# Nanobody variants against an alpha/beta fold hydrolase

The target is an alpha/beta fold hydrolase from Bacillota.

Target sequence: MTVVYEEGLGKEWEARAEYWKNPILELREQYKSAFAKDTVIGQYTFGTEEDAVSPDGYSLDLYYASVIPDYEEKQSDLIFDYQNNVKLYPMFQQYLRDNQPKILAIWGKNDPSFIWKGAEAFAKDVPDAKIVQVNSGHFALENCCQTIAENILAYFE

Starting nanobody, numbered sequentially along the chain: QVKLEESGGGSVQAGGSLRLSCAASGHTFGTLNVGWFRQVPGKEREGVARILPPLGMTWYADSVRDRFTISQDNAKNTVYLQMNSLKLEDTAIYYCTLLRLPSPNSYLLERVWGQGTQVTVSS

Here is the predicted structure of the unmutated complex.
């Protein structure tokens, strides 16, 4: 899922922005809860039907969380580093305006982290962008793979 | 073994408010999708609201958005549904629910349901 607009960042990112501004150990420890077993599984199932989610994705994530040394520290470092991606958003948007690439944005309408406003925002810079929403949460490929594939094939024929 | 018990249902006039509670026993909240479904007799259950507490994420059905609020109190191991501006069409049995893995070695999610609490909205 590629977000290039700040309006696509859901409410959880407000707390992450506070961590970016004040990277103290207390806030870092709070964010380790995002990597707890129940939370990882919740990210896969939130915003979709529970029987539409294969266990493959979250089971693999949980396995790697159990065997990779310092997994939570590494994930916390990636969350901290994401502020650099946000700083690049204006450059990405200028590229879109200047080059007008073919864009197909397929988005889980119930994604609470990267919200649908961020998908719609592509049209501001690329009026011909095709924006498709599917009935899913954040990991749309996990439960909407066939619909996504059909849209890709139809768009790039 | 996780058990869910709903309370706070009852009768209220249209425009009124109710607060439903869901208490878990056996384990703490902080699990997957914790939320509320409702069912009108003879119809399928429909999702009402969901919460993923560690990330503060919430979801609401369009029919209840801006009128209902889901929240969690970890100290009391309880999830709440504050229902404001109630309408006749909100009359239903409301069920608390969560998704979990039943054991460390399971790859299949288990949905646990409460017994339900009746909400009746009258004119």

Structures and binding effects alike come from a structure prediction model; they are reasonable guesses, not measurements.

## N33R

This variant swaps Asn33 in CDR1 for Arg, and it comes out behind the baseline in the prediction. In the starting design, the Asn33 side chain hydrogen-bonds to target Thr45. Arg33 gets no reliable placement, so its own contacts can't be read. A likely reason is size: Arg is much longer than Asn and carries a charge into a spot that held a small neutral group. The baseline keeps Asn33.

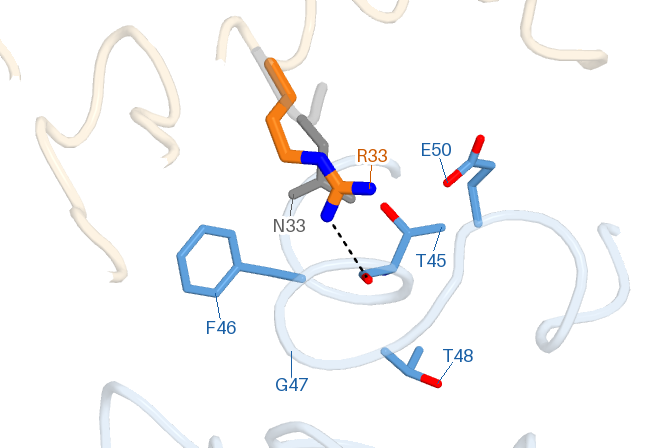
N33R, with the old side chain in gray, the new one in orange and target residues, including Thr45, Phe46 and Glu50, in blue. The close-ups each come from a single predicted structure, whose polar contacts are dashed; the text follows the consensus of the predictions, so the two can differ.

## R50L and Y107L

Two swaps come together here, Arg50 to Leu in CDR2 and Tyr107 to Leu in CDR3. The pair is predicted to weaken binding. In the baseline, Arg50 packs against target Phe46 and its side chain hydrogen-bonds to the backbone of target Thr48. Tyr107 rests on target Ser59, while its backbone hydrogen-bonds to target Tyr58. The model is unsure where either Leu goes. Leu can't replace the Arg50 hydrogen bond, which may be part of the cost, but the two swaps can't be separated. Both are dropped.

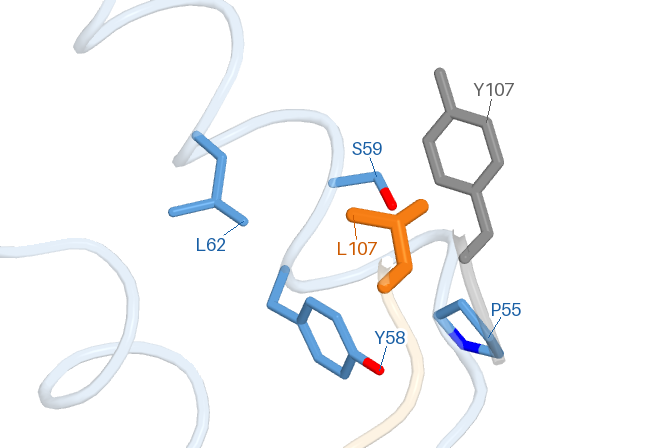
Y107L beside target residues Pro55, Tyr58, Ser59 and Leu62.

## P53G and N105D

Pro53 in CDR2 becomes Gly and Asn105 in CDR3 becomes Asp. Together they come out ahead in the prediction, and both carry forward into the new baseline. Neither original residue has a steady contact with the target, and Gly53 has none either. Asp105 comes just within reach of target Lys37, where its opposite charge plausibly helps.

Elsewhere in CDR3, Leu101 now packs on target Asp38, the Ser106 backbone hydrogen-bonds to target Lys37, and Tyr107 also reaches target Leu62. Asn33 loses its hydrogen bond to target Thr45 and packs on target Phe46 instead. Which swap matters more is unknown.

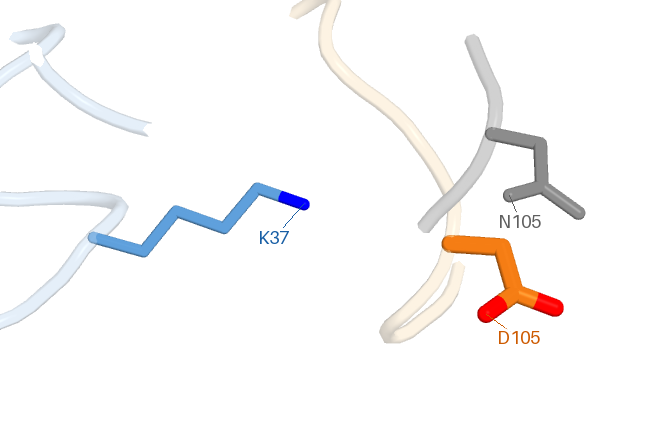
N105D beside target residue Lys37.

## L55I and L109S

This variant changes Leu55 in CDR2 to Ile and Leu109 in CDR3 to Ser, and it falls far behind the baseline in the prediction. Leu55 sits against target Ala34, Thr39 and Gln43, and Leu109 packs on target Ile41. Neither new side chain is placed with confidence. Ser is small and polar, so it probably makes a poor partner for Ile41, though the share owed to each swap stays open. The baseline keeps both Leu residues.

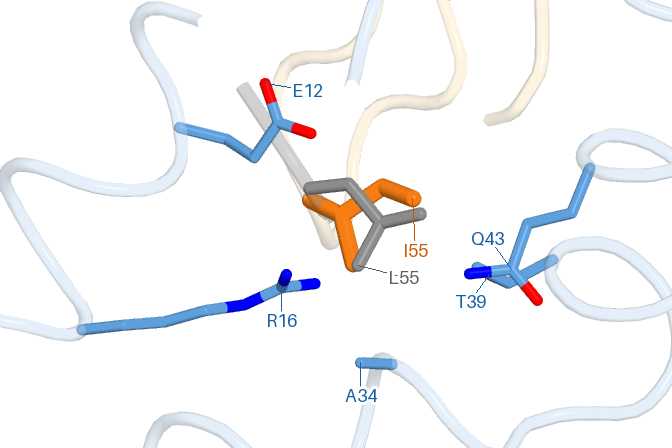
L55I among target residues Glu12, Arg16, Ala34, Thr39 and Gln43.

## N33I

Here Asn33 becomes Ile, and the variant is predicted to weaken binding by a large margin. In the current baseline, Asn33 packs on target Phe46, with target Thr45 close by. The predicted position of Ile33 is too uncertain to interpret. Ile is greasy and can't hydrogen-bond through its side chain, so one inference is that this spot prefers a polar group. Asn33 stays.

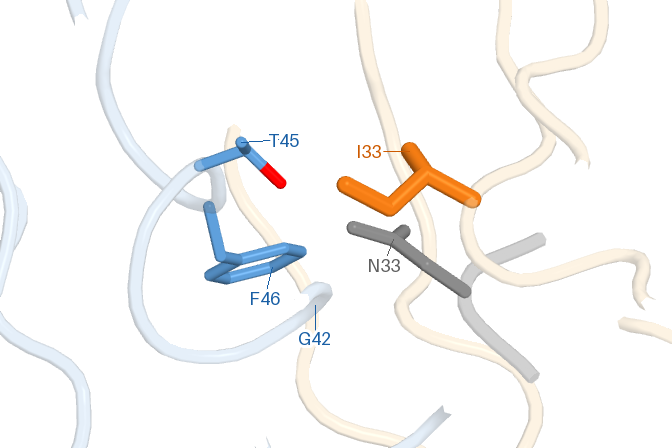
N33I beside target residues Gly42, Thr45 and Phe46.

## W59T and Y107K

Trp59 in CDR2 becomes Thr and Tyr107 in CDR3 becomes Lys. The pair lands far behind in the prediction. Trp59 packs on target Phe46 and Asn110 and also hydrogen-bonds to Asn110. Tyr107 packs on target Ser59 and Leu62, and its backbone hydrogen-bonds to target Tyr58. The model can't settle either replacement. Both swaps remove an aromatic ring, which is a plausible common cause, but this variant can't divide the loss between them. Neither is kept.

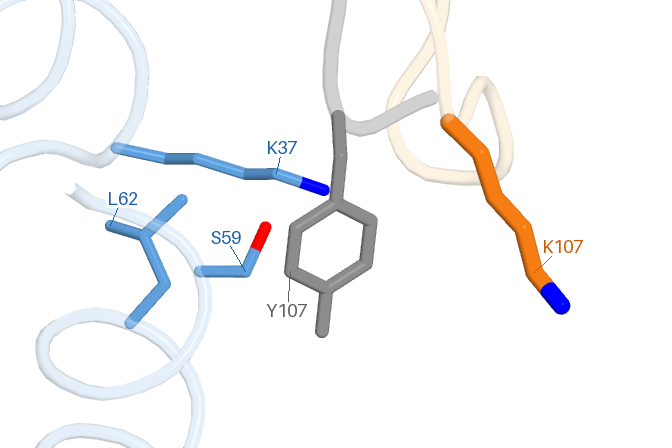
Y107K, laid onto the earlier design's pose, beside target residues Lys37, Ser59 and Leu62.

## N33R on the current baseline

The Asn33 to Arg swap returns, now alongside Gly53 and Asp105. Again it comes out behind in the prediction, this time by a wide margin. Asn33 starts from packing on target Phe46 rather than from a hydrogen bond to target Thr45, and Arg33 still has no dependable position. The size and charge of Arg remain the simplest inferred explanation. Asn33 stays in the baseline.

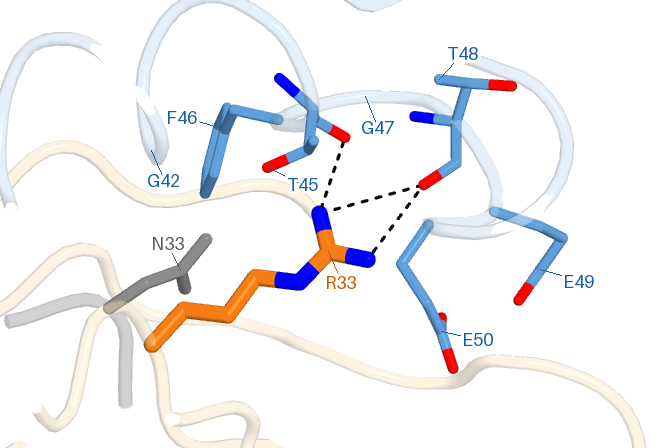
N33R beside target residues including Thr45, Phe46, Glu49 and Glu50.

## M57W

Met57 in CDR2 becomes Trp, and this single swap is predicted to strengthen binding by a large margin. Met57 packs on target Phe46 and Pro112. Trp57 keeps both, adds packing on target Glu12, Gln43 and Ser113, and hydrogen-bonds to Glu12. A broad aromatic side chain that can also hydrogen-bond probably suits this mixed greasy and polar patch.

There is some trading elsewhere. Asn33 regains its hydrogen bond to target Thr45 but no longer packs on Phe46, Leu101 leaves target Asp38, and the Ser106 backbone loses its hydrogen bond to target Lys37. Trp57 joins the baseline.

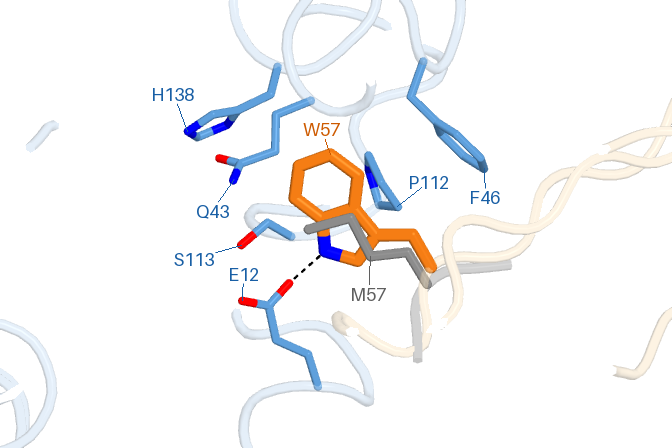
M57W among target residues Glu12, Gln43, Phe46, Pro112, Ser113 and His138.

## W59T

With Trp59 to Thr now tested alone, the variant falls far behind in the prediction. Trp59 packs on target Phe46 and Asn110 and hydrogen-bonds to Asn110. Thr59 still touches Phe46, but both contacts with Asn110 are gone. Thr is probably too small to cover the same ground. Trp59 therefore matters in its own right, whatever Tyr107 added to the earlier pair, and it stays.

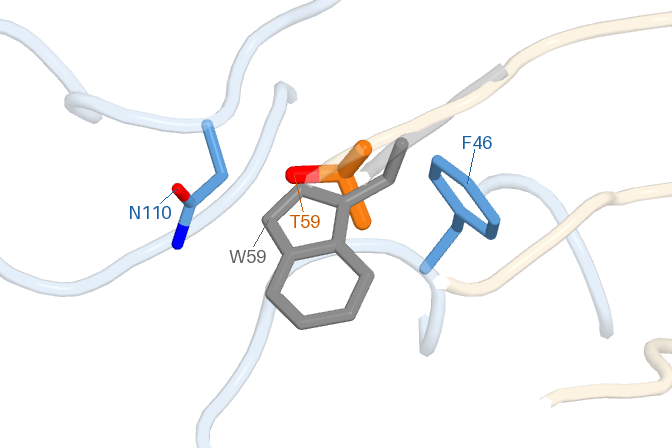
W59T beside target residues Phe46 and Asn110.

## L55S

Leu55 becomes Ser, again as a single swap, and binding is predicted to weaken greatly. Leu55 packs on target Ala34, Thr39 and Gln43. Ser55 has no trustworthy placement. The likely cost is lost greasy bulk, since Ser is both smaller and more polar. The baseline retains Leu55.

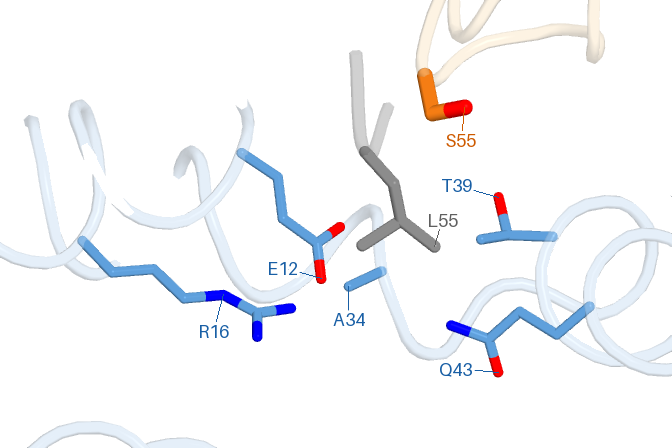
L55S among target residues Glu12, Arg16, Ala34, Thr39 and Gln43.

## I51N and R111G

Ile51 in CDR2 becomes Asn and Arg111 in CDR3 becomes Gly. The variant comes out far behind in the prediction. Residue 51 only grazes target Phe46, before and after. Arg111 forms a salt bridge with target Glu50, and Gly111, with no side chain, touches nothing steadily. Losing that charge pair is a plausible cause, though I51N isn't ruled out.

The whole pose also shifts. Thr31 in CDR1 loses its packing on target Ala36 and its backbone hydrogen bonds to Thr39, while Trp57 gains target His138 and Pro102 gains target Thr45. Neither swap is carried forward.

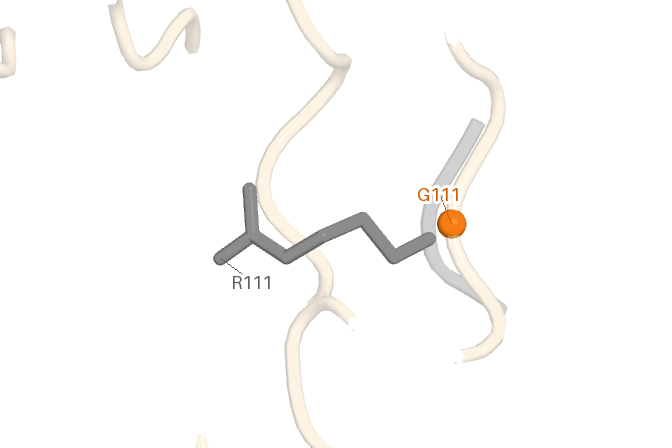
R111G, with the old binder laid onto the new pose and no target residue close enough to be drawn.

## L52S

Leu52 in CDR2 becomes Ser, and the prediction puts this variant far behind the baseline. Leu52 packs on target Thr39, Gly42, Gln43 and Phe46; Ser52 keeps only Phe46. The smaller, polar side chain presumably leaves this greasy contact underfilled.

Thr31 again loses its contacts with target Ala36 and Thr39. Small gains by Leu32 on target Ile41, Pro54 on Asp38 and Leu55 on Gly42 don't make up for it. Leu52 stays.

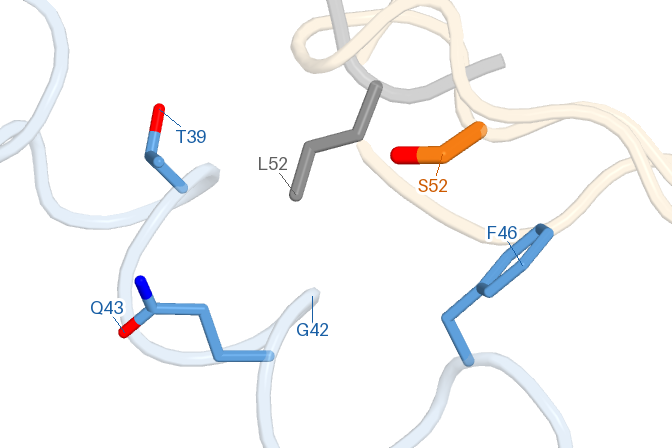
L52S beside target residues Thr39, Gly42, Gln43 and Phe46.

## R50H and L55R

Arg50 becomes His and Leu55 becomes Arg, both in CDR2. Together they are predicted to weaken binding by a large margin. His50 still packs on target Phe46 but loses the side-chain hydrogen bond to the backbone of Thr48.

Arg55 looks busy: it forms a salt bridge with target Glu12, hydrogen-bonds to Gln43 and packs on Ala34 and Thr39. It also sits near target Arg16, and that like charge may offset some of the gain. In CDR3, the Pro104 backbone loses its hydrogen bond to target Lys37 and Tyr107 leaves Leu62. The blame can't be split, and both swaps are dropped.

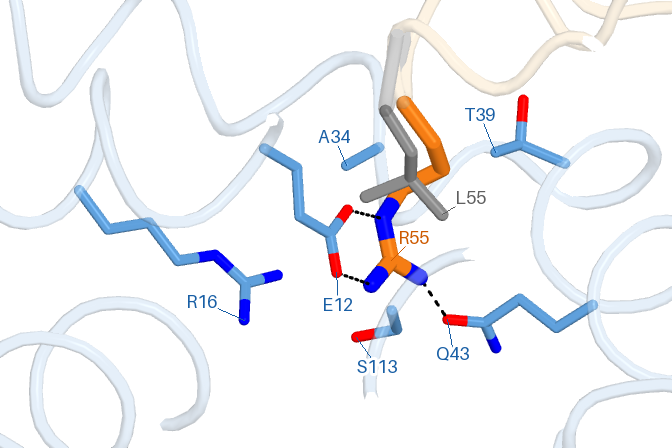
L55R among target residues including Glu12, Arg16, Ala34, Thr39 and Gln43.

## N33G and L55P

Asn33 becomes Gly and Leu55 becomes Pro, and the pair comes out far behind in the prediction. Gly33 has no side chain to hydrogen-bond to target Thr45, and it makes no steady contact. Pro55 gives up target Ala34, Thr39 and Gln43 for packing on Glu12, while Leu52 loses Thr39. Lost contacts at both positions probably contribute, in unknown shares. The baseline is unchanged.

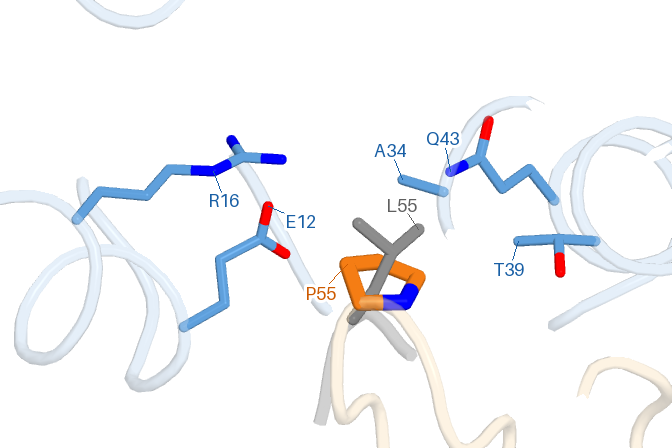
L55P among target residues Glu12, Arg16, Ala34, Thr39 and Gln43.

## W57Y

Trp57 becomes Tyr, and the variant comes out behind in the prediction, though not by the widest of margins. Tyr57 keeps the hydrogen bond to target Glu12 and the packing on Glu12, Phe46, Pro112 and Ser113. Only the packing on target Gln43 goes. Tyr is aromatic too but smaller, which probably accounts for the lost reach. Trp57 stays.

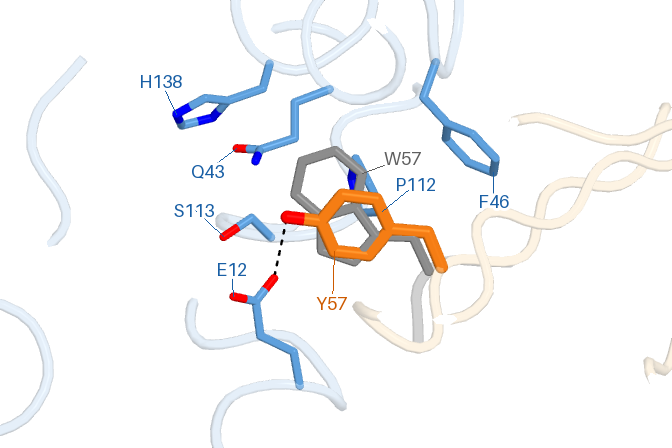
W57Y among target residues Glu12, Gln43, Phe46, Pro112, Ser113 and His138.

## N33D and I51L

Asn33 becomes Asp and Ile51 becomes Leu. The pair comes out ahead in the prediction, and both swaps enter the baseline. Asp33 keeps the hydrogen bond to target Thr45, and Leu51 grazes target Phe46 just as Ile51 did. The changes appear at neighbors: the Arg50 side chain adds a hydrogen bond to the backbone of target Thr45, and Trp57 also packs on target His138. The contacts don't show which swap is responsible.

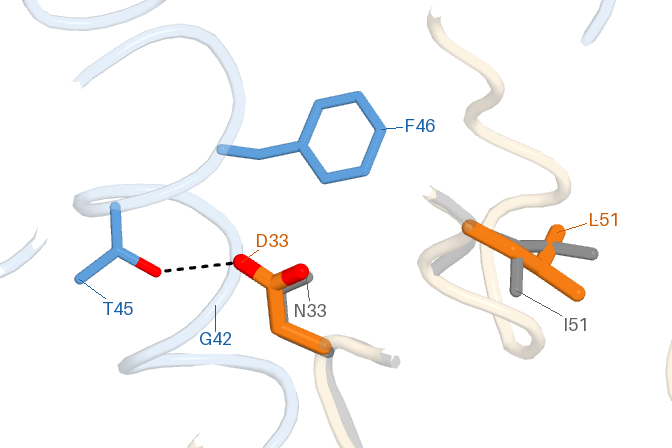
N33D and I51L beside target residues Gly42, Thr45 and Phe46.

## Final design

The last baseline is the overall best, predicted to bind far more strongly than the start. It carries N33D, I51L, P53G, M57W and N105D.

Final sequence: QVKLEESGGGSVQAGGSLRLSCAASGHTFGTLDVGWFRQVPGKEREGVARLLGPLGWTWYADSVRDRFTISQDNAKNTVYLQMNSLKLEDTAIYYCTLLRLPSPDSYLLERVWGQGTQVTVSS

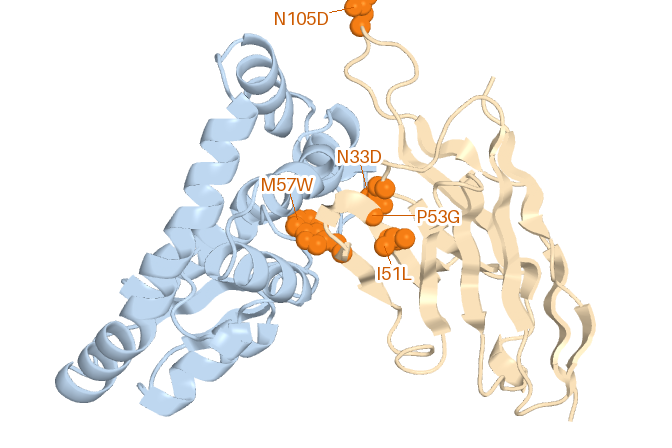
The whole final complex, with the target in pale blue, the binder in pale orange and the changed side chains as orange spheres.

## What this target wants from a binder

The predictions favor a CDR2 built on large side chains. Position 57 wants Trp, which comes out ahead of both Met and Tyr beside target Glu12, Phe46 and Pro112. Position 59 also wants Trp, to cover Phe46 and Asn110. Leu suits positions 52 and 55: Ser fails at each when tested alone, and Ile, Arg and Pro at 55 fare badly in pairs.

Position 33 favors a small polar side chain facing target Thr45. Asn works and Asp does well alongside I51L, while Arg and Ile each fall behind alone.

Other lessons are less certain because the swaps came in pairs. Keeping Arg50, Tyr107, Leu109 and Arg111 looks wise, the last for its salt bridge with target Glu50. Asp105, near target Lys37, is favored only together with Gly53.

What to avoid is trimming the large CDR2 side chains, or putting bulk or grease at position 33. New contacts alone are no guarantee either, as the pair containing Arg55 shows.